# A minibinder against an IclR family regulator

The binder covered a mixed surface on an IclR family transcriptional regulator from Micrococcaceae. Strands and loops there offered nonpolar side chains, bordered by an acidic helix, a glutamine-rich stretch and a patch of arginines. The binder, 79 residues long, laid two helices across this site.

Target sequence: RLIGAPGLAVLARGVQQDLQSASLPELTALANELQMSAFVAVWGQEECITLVTVEPSRGHAVTQRPGTRHPLDRGAPGLAVQAGMDPDELTELMGGVRPRAEVEQTRQRGFAVSSNEVLDGVSSVAVPLRVPGHLPAALAVVYATRQLDVEALSQRLAHSAGLIAARLGQRSAPSDQ

Starting binder sequence: MSREERRLRKELRFIIEFFQYMMSYFEQQQERLERSEDEDDSEEEIEEILEQMEDFLEVFLRMIERFMKDAEEEAEESQ

The predicted pose of the binder on its target:
């Protein structure tokens, strides 16, 4: 009998059942392939909260530690979290406040990018990470601002987000109910 | 069930899931610290973890406060 709730114990025994264990292999691959910190952030009402981060094995990386709080209404991770939510759901959960136009852009193209919006000299690219019935989230990388192929980066992120979501959905999918 | 009940159930599910993720993270940190043998590094890590715990708890408490307000409003509208 341990410190976790029974539901958490079942998730741990189910191989990779929480967001951290489901995302860690992909975050590790991303961080080392891209040489950027890669992280998952989740909806926290007016904020998004970093839950898990992997820094690259070499070089200097922008740091993004767990517990870091970011505005939900701006910046790539917050935009991606919002874009993964159903629009009516988002409006209800935000108390009727209308989201920025950038949220719809993110929803349509599948990724958000921000530069210098949260921190000077820092850019981020994020994609929605949403599994039905689970907390809205985003998969993101953060890097020192520079010119790069954001669309290629976003496609790489979307691939990993799909793998993470599949792992989560396999465990929590409402099977025959 | 009504639209408002579905919204409240979804809010509660999000809050529970957030709590589960928070606990899982701190459970992992506890295990990492128990394996550490360097007491000076452990004191700094403990302070950082406590600060992170305060950040997570603050968010969690705001989620609870928002949920309780939403539930009270639903009960009043259903009268």
């Amino acid at each position: 009998r341990l410190i976790g709730a029974p539901g958490l114990a079942v998730l741990a025994r189910g191989v990779q059942q929480d967001l951290q264990s489901a995302s860690l292999p992909e975050l590790t691959a991303l961080a080392n392939e891209l040489q950027m910190s890669a992280f998952v952030a989740v909806w926290g009402q007016e904020e998004c909260i970093t839950l898990v981060t992997v820094e690259p094995s070499r070089g200097h990386a922008v740091t993004q530690r767990p517990g870091t709080r970011h505005p939900l209404d701006r910046g790539a991770p917050g935009l991606a979290v919002q874009a993964g939510m159903d629009p009516d759901e988002l409006t209800e959960l935000m108390g009727g406040v209308r989201p920025r136009a950038e949220v719809e852009q993110t929803r349509q193209r599948g990724f958000a990018v921000s530069s210098n919006e949260v921190l000077d000299g820092v850019s981020s690219v994020a994609v929605p990470l949403r599994v039905p019935g689970h907390l809205p989230a985003a998969l993101a990388v953060v890097y020192a601002t520079r010119q790069l192929d954001v669309e290629a980066l976003s496609q790489r992120l979307a691939h990993s987000a799909g793998l993470i979501a599949a792992r989560l959905g396999q465990r929590s999918a409402p099977s025959d109910q | 069930m009504s639209r408002e009940e579905r919204r409240l159930r979804k809010e509660l599910r999000f809050i529970i899931e957030f709590f589960q993720y928070m606990m899982s993270y701190f459970e992992q940190q506890q295990e990492r610290l128990e394996r550490s043998e360097d007491e000076d590094d452990s004191e700094e890590e403990i302070e950082e973890i406590l600060e992170q715990m305060e950040d997570f708890l603050e968010v969690f408490l705001r989620m609870i406060e928002r949920f309780m307000k939403d539930a009270e409003e639903e009960a009043e509208e259903s009268q």

All structures and binding effects described here were computed, not measured. Each candidate made one or more swaps in the running best, the top binder design up to that point.

## Helix 1 and the target's acidic edge

The first candidate carried R7D, replacing a helix 1 arginine that rested against target Glu92. Judged against the starting design, its predicted hold was firmer, and it became the running best. Asp7 sat near the like charge of target Glu92, which does not explain the gain, although binder Gln52 also picked up contact with target Arg65.

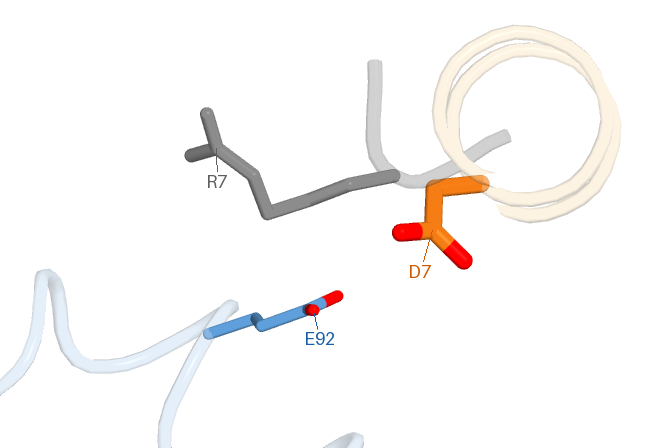
R7D beside target Glu92, with the old side chain in gray, the new one in orange and the target in blue. In every panel, a dashed line is a polar contact in that particular model; the text goes by what most predictions agree on, which may be fewer bonds.

Next came E11Q, E17Q and E58D. Binder Glu11 had grazed target Leu93, Glu17 had hydrogen-bonded to target His134 and the Leu135 backbone, and Glu58 had paired with target Arg69. The set improved predicted binding and was kept. Gln11 settled against target Leu93, Gln17 bonded to the target backbone at Gly133 and Leu135, and Asp58 retained the salt bridge. An amide can donate hydrogen bonds as well as accept them, which may suit that loop, but no swap was tested alone.

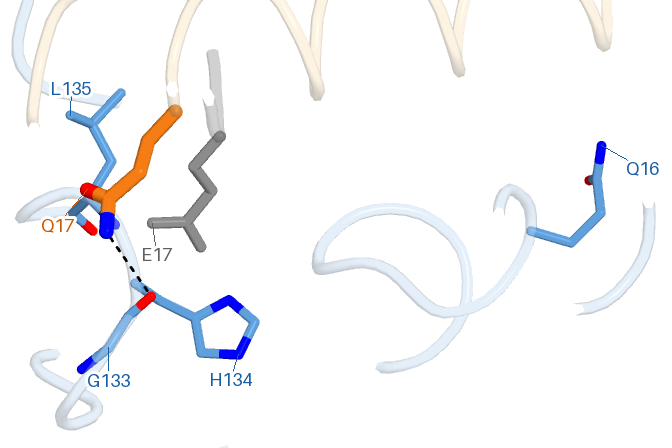
E17Q with target Gln16, Gly133, His134 and Leu135.

D7Q, K10I and Y25F changed residues that lay against target Glu92, Glu89 and Pro66, respectively. The bottom line was improved computed binding, and all three went forward. Gln7 and Ile10 both met target Glu92 and Leu93, while Phe25 touched target Gln20 and Pro66. Binder Arg6 and Arg13 formed salt bridges to target Glu92 and Glu89. Together, the swaps plausibly eased repulsion and covered more nonpolar surface on the acidic helix.

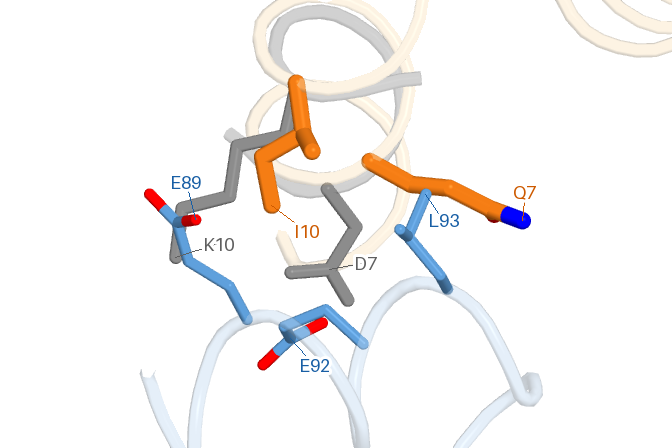
K10I and D7Q against target Glu89, Glu92 and Leu93.

## The strand face

F25V, Q28E and F56R were tried together. Binder Phe25 had touched target Gln20 and Pro66, Gln28 had hydrogen-bonded to target Gln20, and Phe56, on helix 2, had covered target Ile49, Leu51 and Gly67. In the prediction, the set appeared to impair binding severely, and it was dropped. Val25 hardly reached the target, Glu28 bonded to target Ser21 but neared the negative Asp18, and Arg56 bonded to target Gln20 and the Leu51 backbone. These polar contacts probably could not replace the lost aromatic packing.

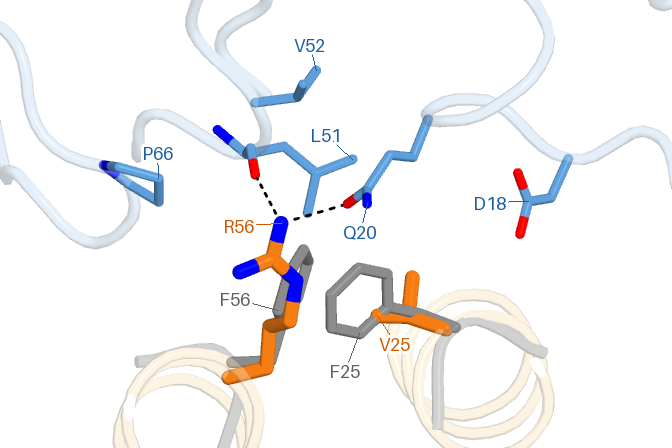
F56R and F25V near target Asp18, Gln20, Leu51 and Pro66, with the old binder laid onto the new pose.

Another candidate combined F14L, Q28T and R62K. Binder Phe14 had nestled among target Trp43, Met85, Leu93, Leu135 and Pro136, Gln28 had bonded to target Gln20, and Arg62 had sat near target Arg69. The modelled hold was firmer, making this the running best. Leu14 kept the same neighbors except Met85, Thr28 kept the hydrogen bond, and Lys62 still faced a like charge. Binder Ser24 gained hydrogen bonding to target Gln20, so subtle reseating of the helix may have helped.

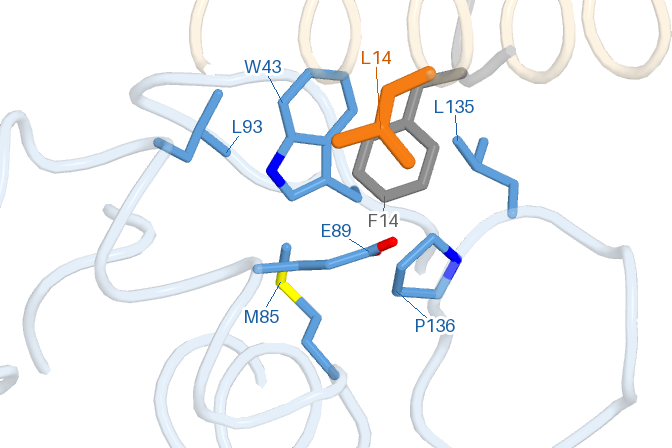
F14L among target Trp43, Met85, Leu93, Leu135 and Pro136.

## The rim of the interface

E54Q altered a helix 2 residue with no lasting target contact. It tended to leave predicted binding alone and was not kept. Gln54 also stayed clear of the target, which probably explains why the charge mattered little.

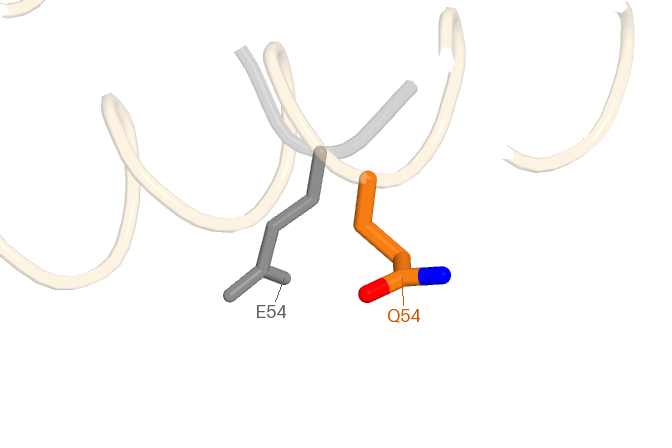
E54Q, with no target residue near enough to draw.

Q20N shortened binder Gln20, which had leaned on target Val15. The computed verdict was binding essentially unaffected, so the glutamine stayed. Asn20 lost that contact, while binder Ser24 bonded to target Asp18 and binder Glu51 paired with target Arg65. The lost contact was presumably minor or offset.

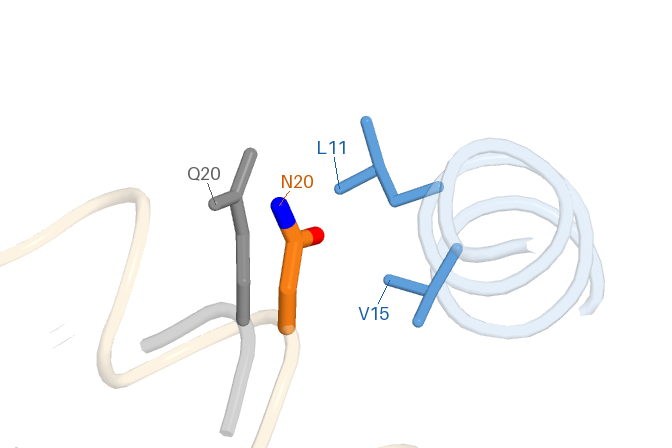
Binder Q20N near target Leu11 and Val15.

## The arginine patch and the nonpolar center

D55S removed a helix 2 aspartate that formed salt bridges with target Arg65 and Arg69 and touched Gly67. It appeared to have no real effect on modelled binding and was set aside. Ser55 hydrogen-bonded to the backbone of target Gly67. Either this compensated, or the salt bridges had been worth little.

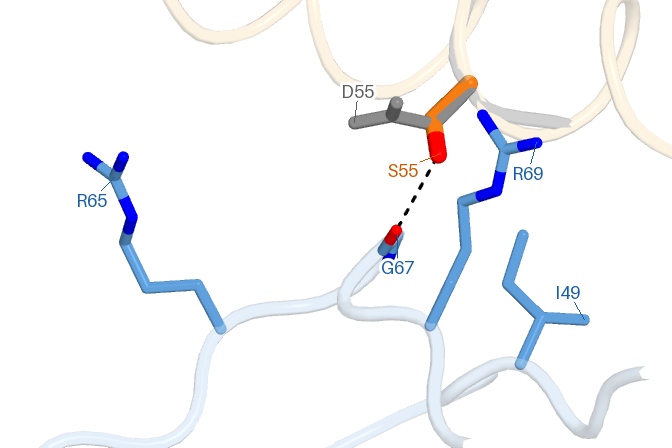
D55S with target Ile49, Arg65, Gly67 and Arg69.

Q7E, F18K and Y21H all fell on helix 1. Binder Gln7 had only skimmed the target, Phe18 had covered target Val42, Gly44, Ile49 and Leu135, and Tyr21 had lain against target Gln17, Leu19, Val42 and Leu135 while bonding to His134. Against the running best, the predicted hold was far looser, and the candidate was discarded. No reliable bound arrangement emerged, so new contacts could not be assigned. Placing lysine's charge on a nonpolar patch is a likely cause, though the other swaps may have contributed.

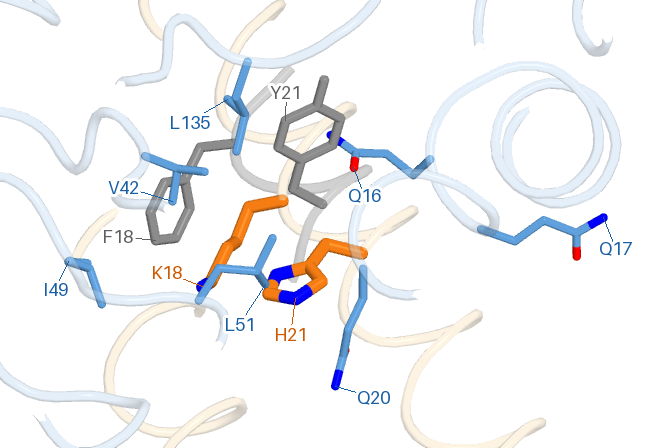
Y21H and F18K with target Gln17, Val42, Ile49, Leu51 and Leu135.

D55A returned to the aspartate paired with target Arg65 and Arg69. It left predicted binding about level and was not adopted. Ala55 merely touched target Gly67, without serine's hydrogen bond. This suggested that the salt bridges added little net benefit, as is common where water competes for charged groups.

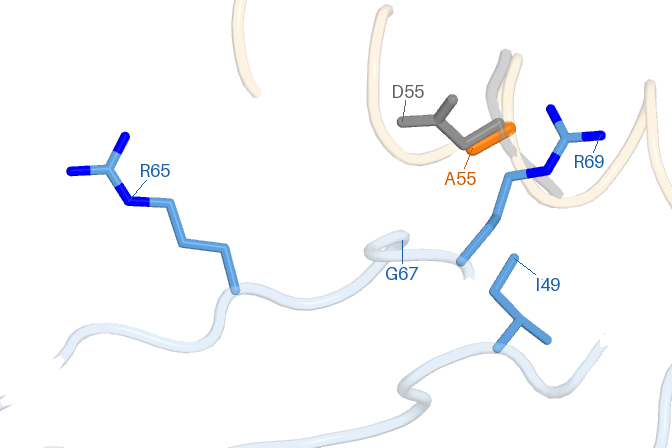
D55A beside target Arg65, Gly67 and Arg69.

Q20N and D55S were then joined by E45L. Binder Gln20 had touched target Val15, Asp55 had paired with the target arginines, and Glu45 had no steady partner. The bottom line was computed binding unaffected, and the running best stood. Neither Asn20 nor Leu45 engaged the target, and Ser55 again bonded to the backbone of target Gly67. All three positions seemed tolerant.

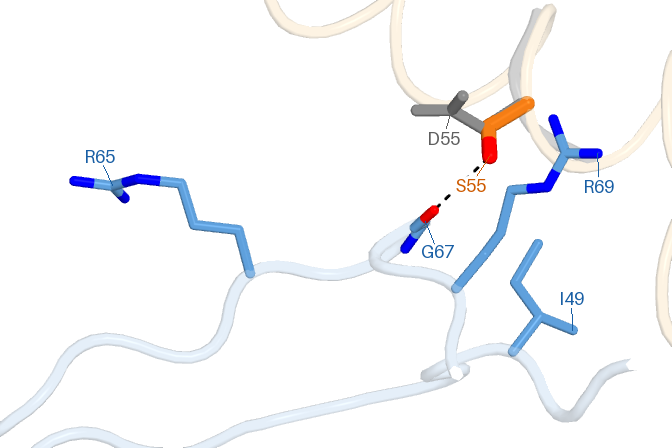
D55S near target Ile49, Arg65, Gly67 and Arg69.

## Around target Trp43 and the Leu135 loop

L14Y replaced the leucine lodged among target Trp43, Leu93, Leu135 and Pro136. It appeared to make little difference to predicted binding, and leucine stayed. Tyr14 preserved those contacts, reached target Met85 and hydrogen-bonded to target Glu89. Leucine may already have supplied the packing that mattered.

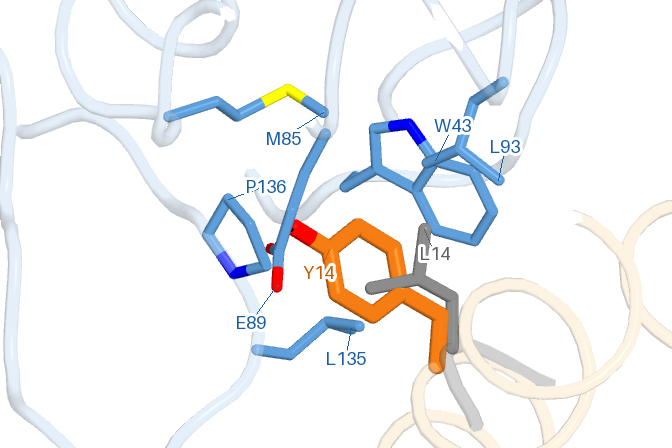
L14Y among target Trp43, Met85, Glu89, Leu93 and Leu135.

Q17N, S24L and E27D came as a group. Binder Gln17 had bonded to the backbone of target Gly133 and touched His134 and Leu135, Ser24 had engaged target Gln16 and Gln20, and Glu27 had brushed target Gln16. The modelled hold was neither firmer nor looser, and none was kept. Asn17 retained only target Leu135, while Leu24 and Asp27 made glancing contacts. The contacts do not explain why these losses cost so little.

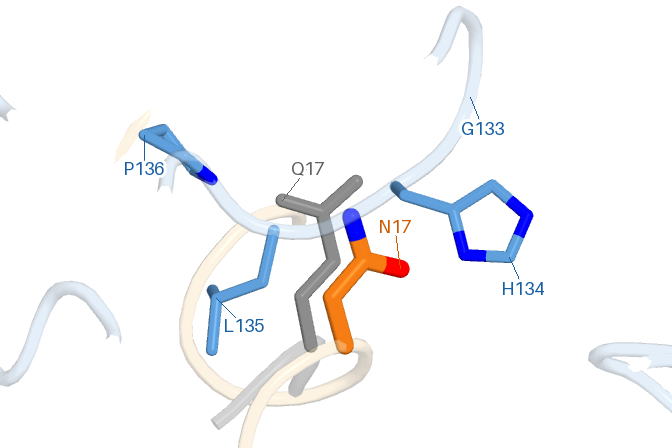
Binder Q17N beside target Gly133, His134, Leu135 and Pro136.

R6F, I15E and Y21L changed an arginine paired with target Glu92, an isoleucine grazing target Trp43, and the tyrosine spanning target Leu19, Val42, His134 and Leu135. The set worsened predicted binding and was dropped. Phe6 touched target Glu92 without a salt bridge, Glu15 met target Trp43 and Gln45, and Leu21 reached only target Val42 and Leu51. Binder Phe18 also lost some packing. Weaker engagement of the loop and strands may be responsible, but no single swap can be blamed.

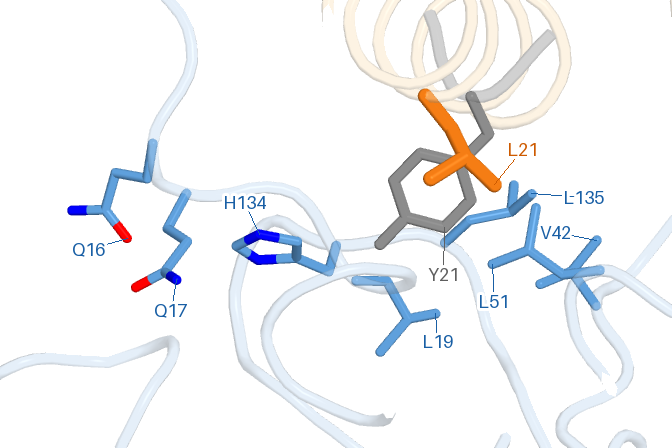
Y21L with target Leu19, Val42, Leu51, His134 and Leu135.

In the candidate with R3K, L14A and E27D, the old Arg3 and Glu27 had been at the fringe of the site, while Leu14 had contacted target Trp43, Leu93, Leu135 and Pro136. The computed result was poorer binding, and it was not carried forward. Lys3 and Asp27 found no steady partners, Ala14 fell short of target Leu135 and Pro136, and binder Arg6 and Arg13 lost their salt bridges. Alanine was plausibly too small for a site that accepted leucine, phenylalanine and tyrosine, though it was not tested alone.

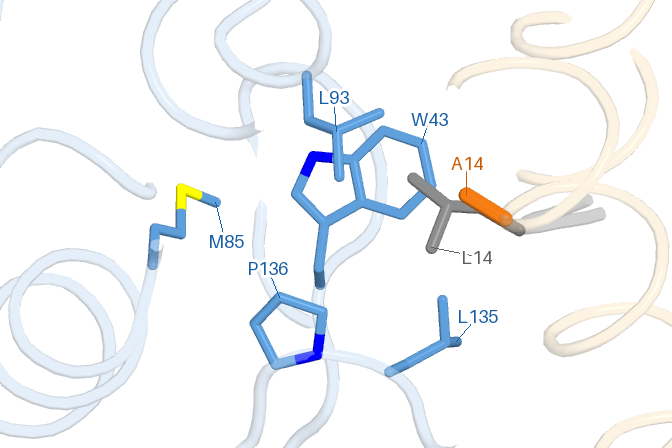
L14A among target Trp43, Leu93, Leu135 and Pro136.

Q17M replaced the binder glutamine that bonded to the backbone of target Gly133 and rested on His134 and Leu135. It appeared not to shift modelled binding, and the glutamine remained. Met17 lay against target Gly133 and Leu135. As with asparagine, the hydrogen bond seemed dispensable.

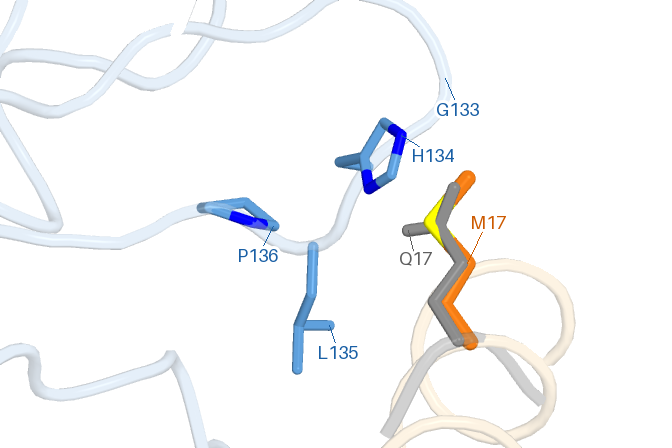
Binder Q17M next to target Gly133, His134 and Leu135.

R3H, I10K and Y21W changed a fringe arginine, the isoleucine covering target Glu89, Glu92 and Leu93, and the tyrosine bonded to target His134. Judged against the running best, the predicted hold was looser, and the swaps were dropped. His3 hydrogen-bonded to target Glu92, and Lys10 formed a salt bridge there but gave up target Leu93. Trp21 touched target Val15, Leu19, Leu51 and Leu135, losing Val42 and His134. The new polar contacts perhaps failed to repay the altered packing and the loss of binder Arg6's salt bridge.

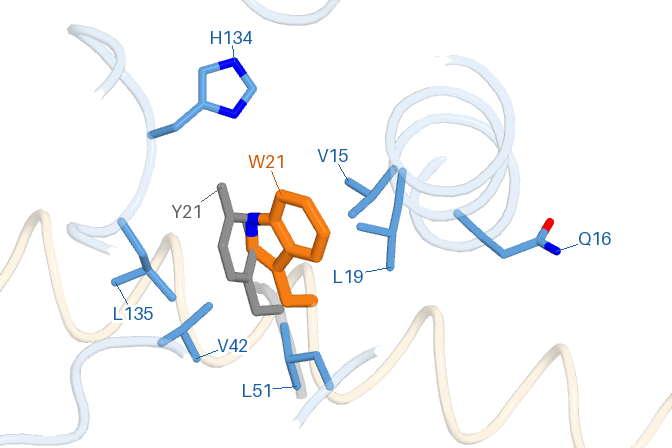
Y21W with target Val15, Leu19, Val42, Leu51, His134 and Leu135.

## The whole interface

The best design was the running best established by F14L, Q28T and R62K. Relative to the start it also carried R7Q, K10I, E11Q, E17Q, Y25F and E58D, and it was predicted to bind far better.

Final binder sequence: MSREERQLRIQLRLIIQFFQYMMSFFETQQERLERSEDEDDSEEEIEEILEQMEDFLDVFLKMIERFMKDAEEEAEESQ

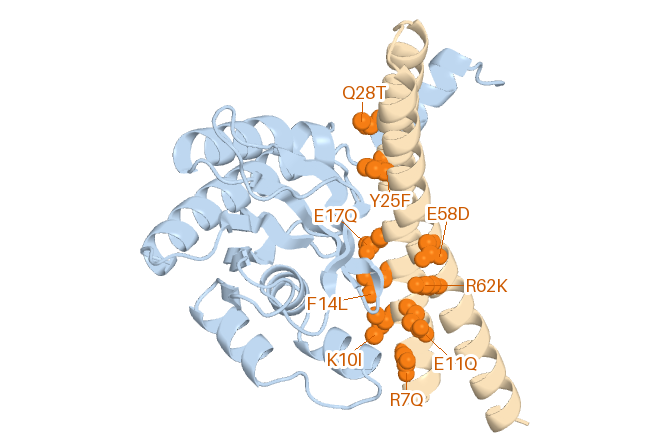
The final complex, with the target in pale blue, the binder in pale orange and side chains that differ from the start as orange spheres.

The predictions favored a nonpolar stripe along binder helix 1: isoleucine at 10 against target Leu93, leucine or an aromatic ring at 14 by target Trp43 and Pro136, phenylalanine at 18 over target Val42 and Ile49, and tyrosine at 21 reaching target His134. Binder Phe25 and Phe56 extended that cover over target Leu51. Much of this evidence came from grouped swaps, so each position's share remained uncertain.

At the edges, the favored design set binder Arg6 and Arg13 against the target's acidic helix, Asp58 against target Arg69 and Arg66 against target Glu46, with neutral residues at 7, 11 and 17. Binder positions 17, 20, 54 and 55 tolerated the single swaps tried. The changes to avoid, on these predictions, were charges at 18 or 56, very small side chains at 14 or 25, and replacement of Tyr21, each of which appeared only in candidates expected to bind less well.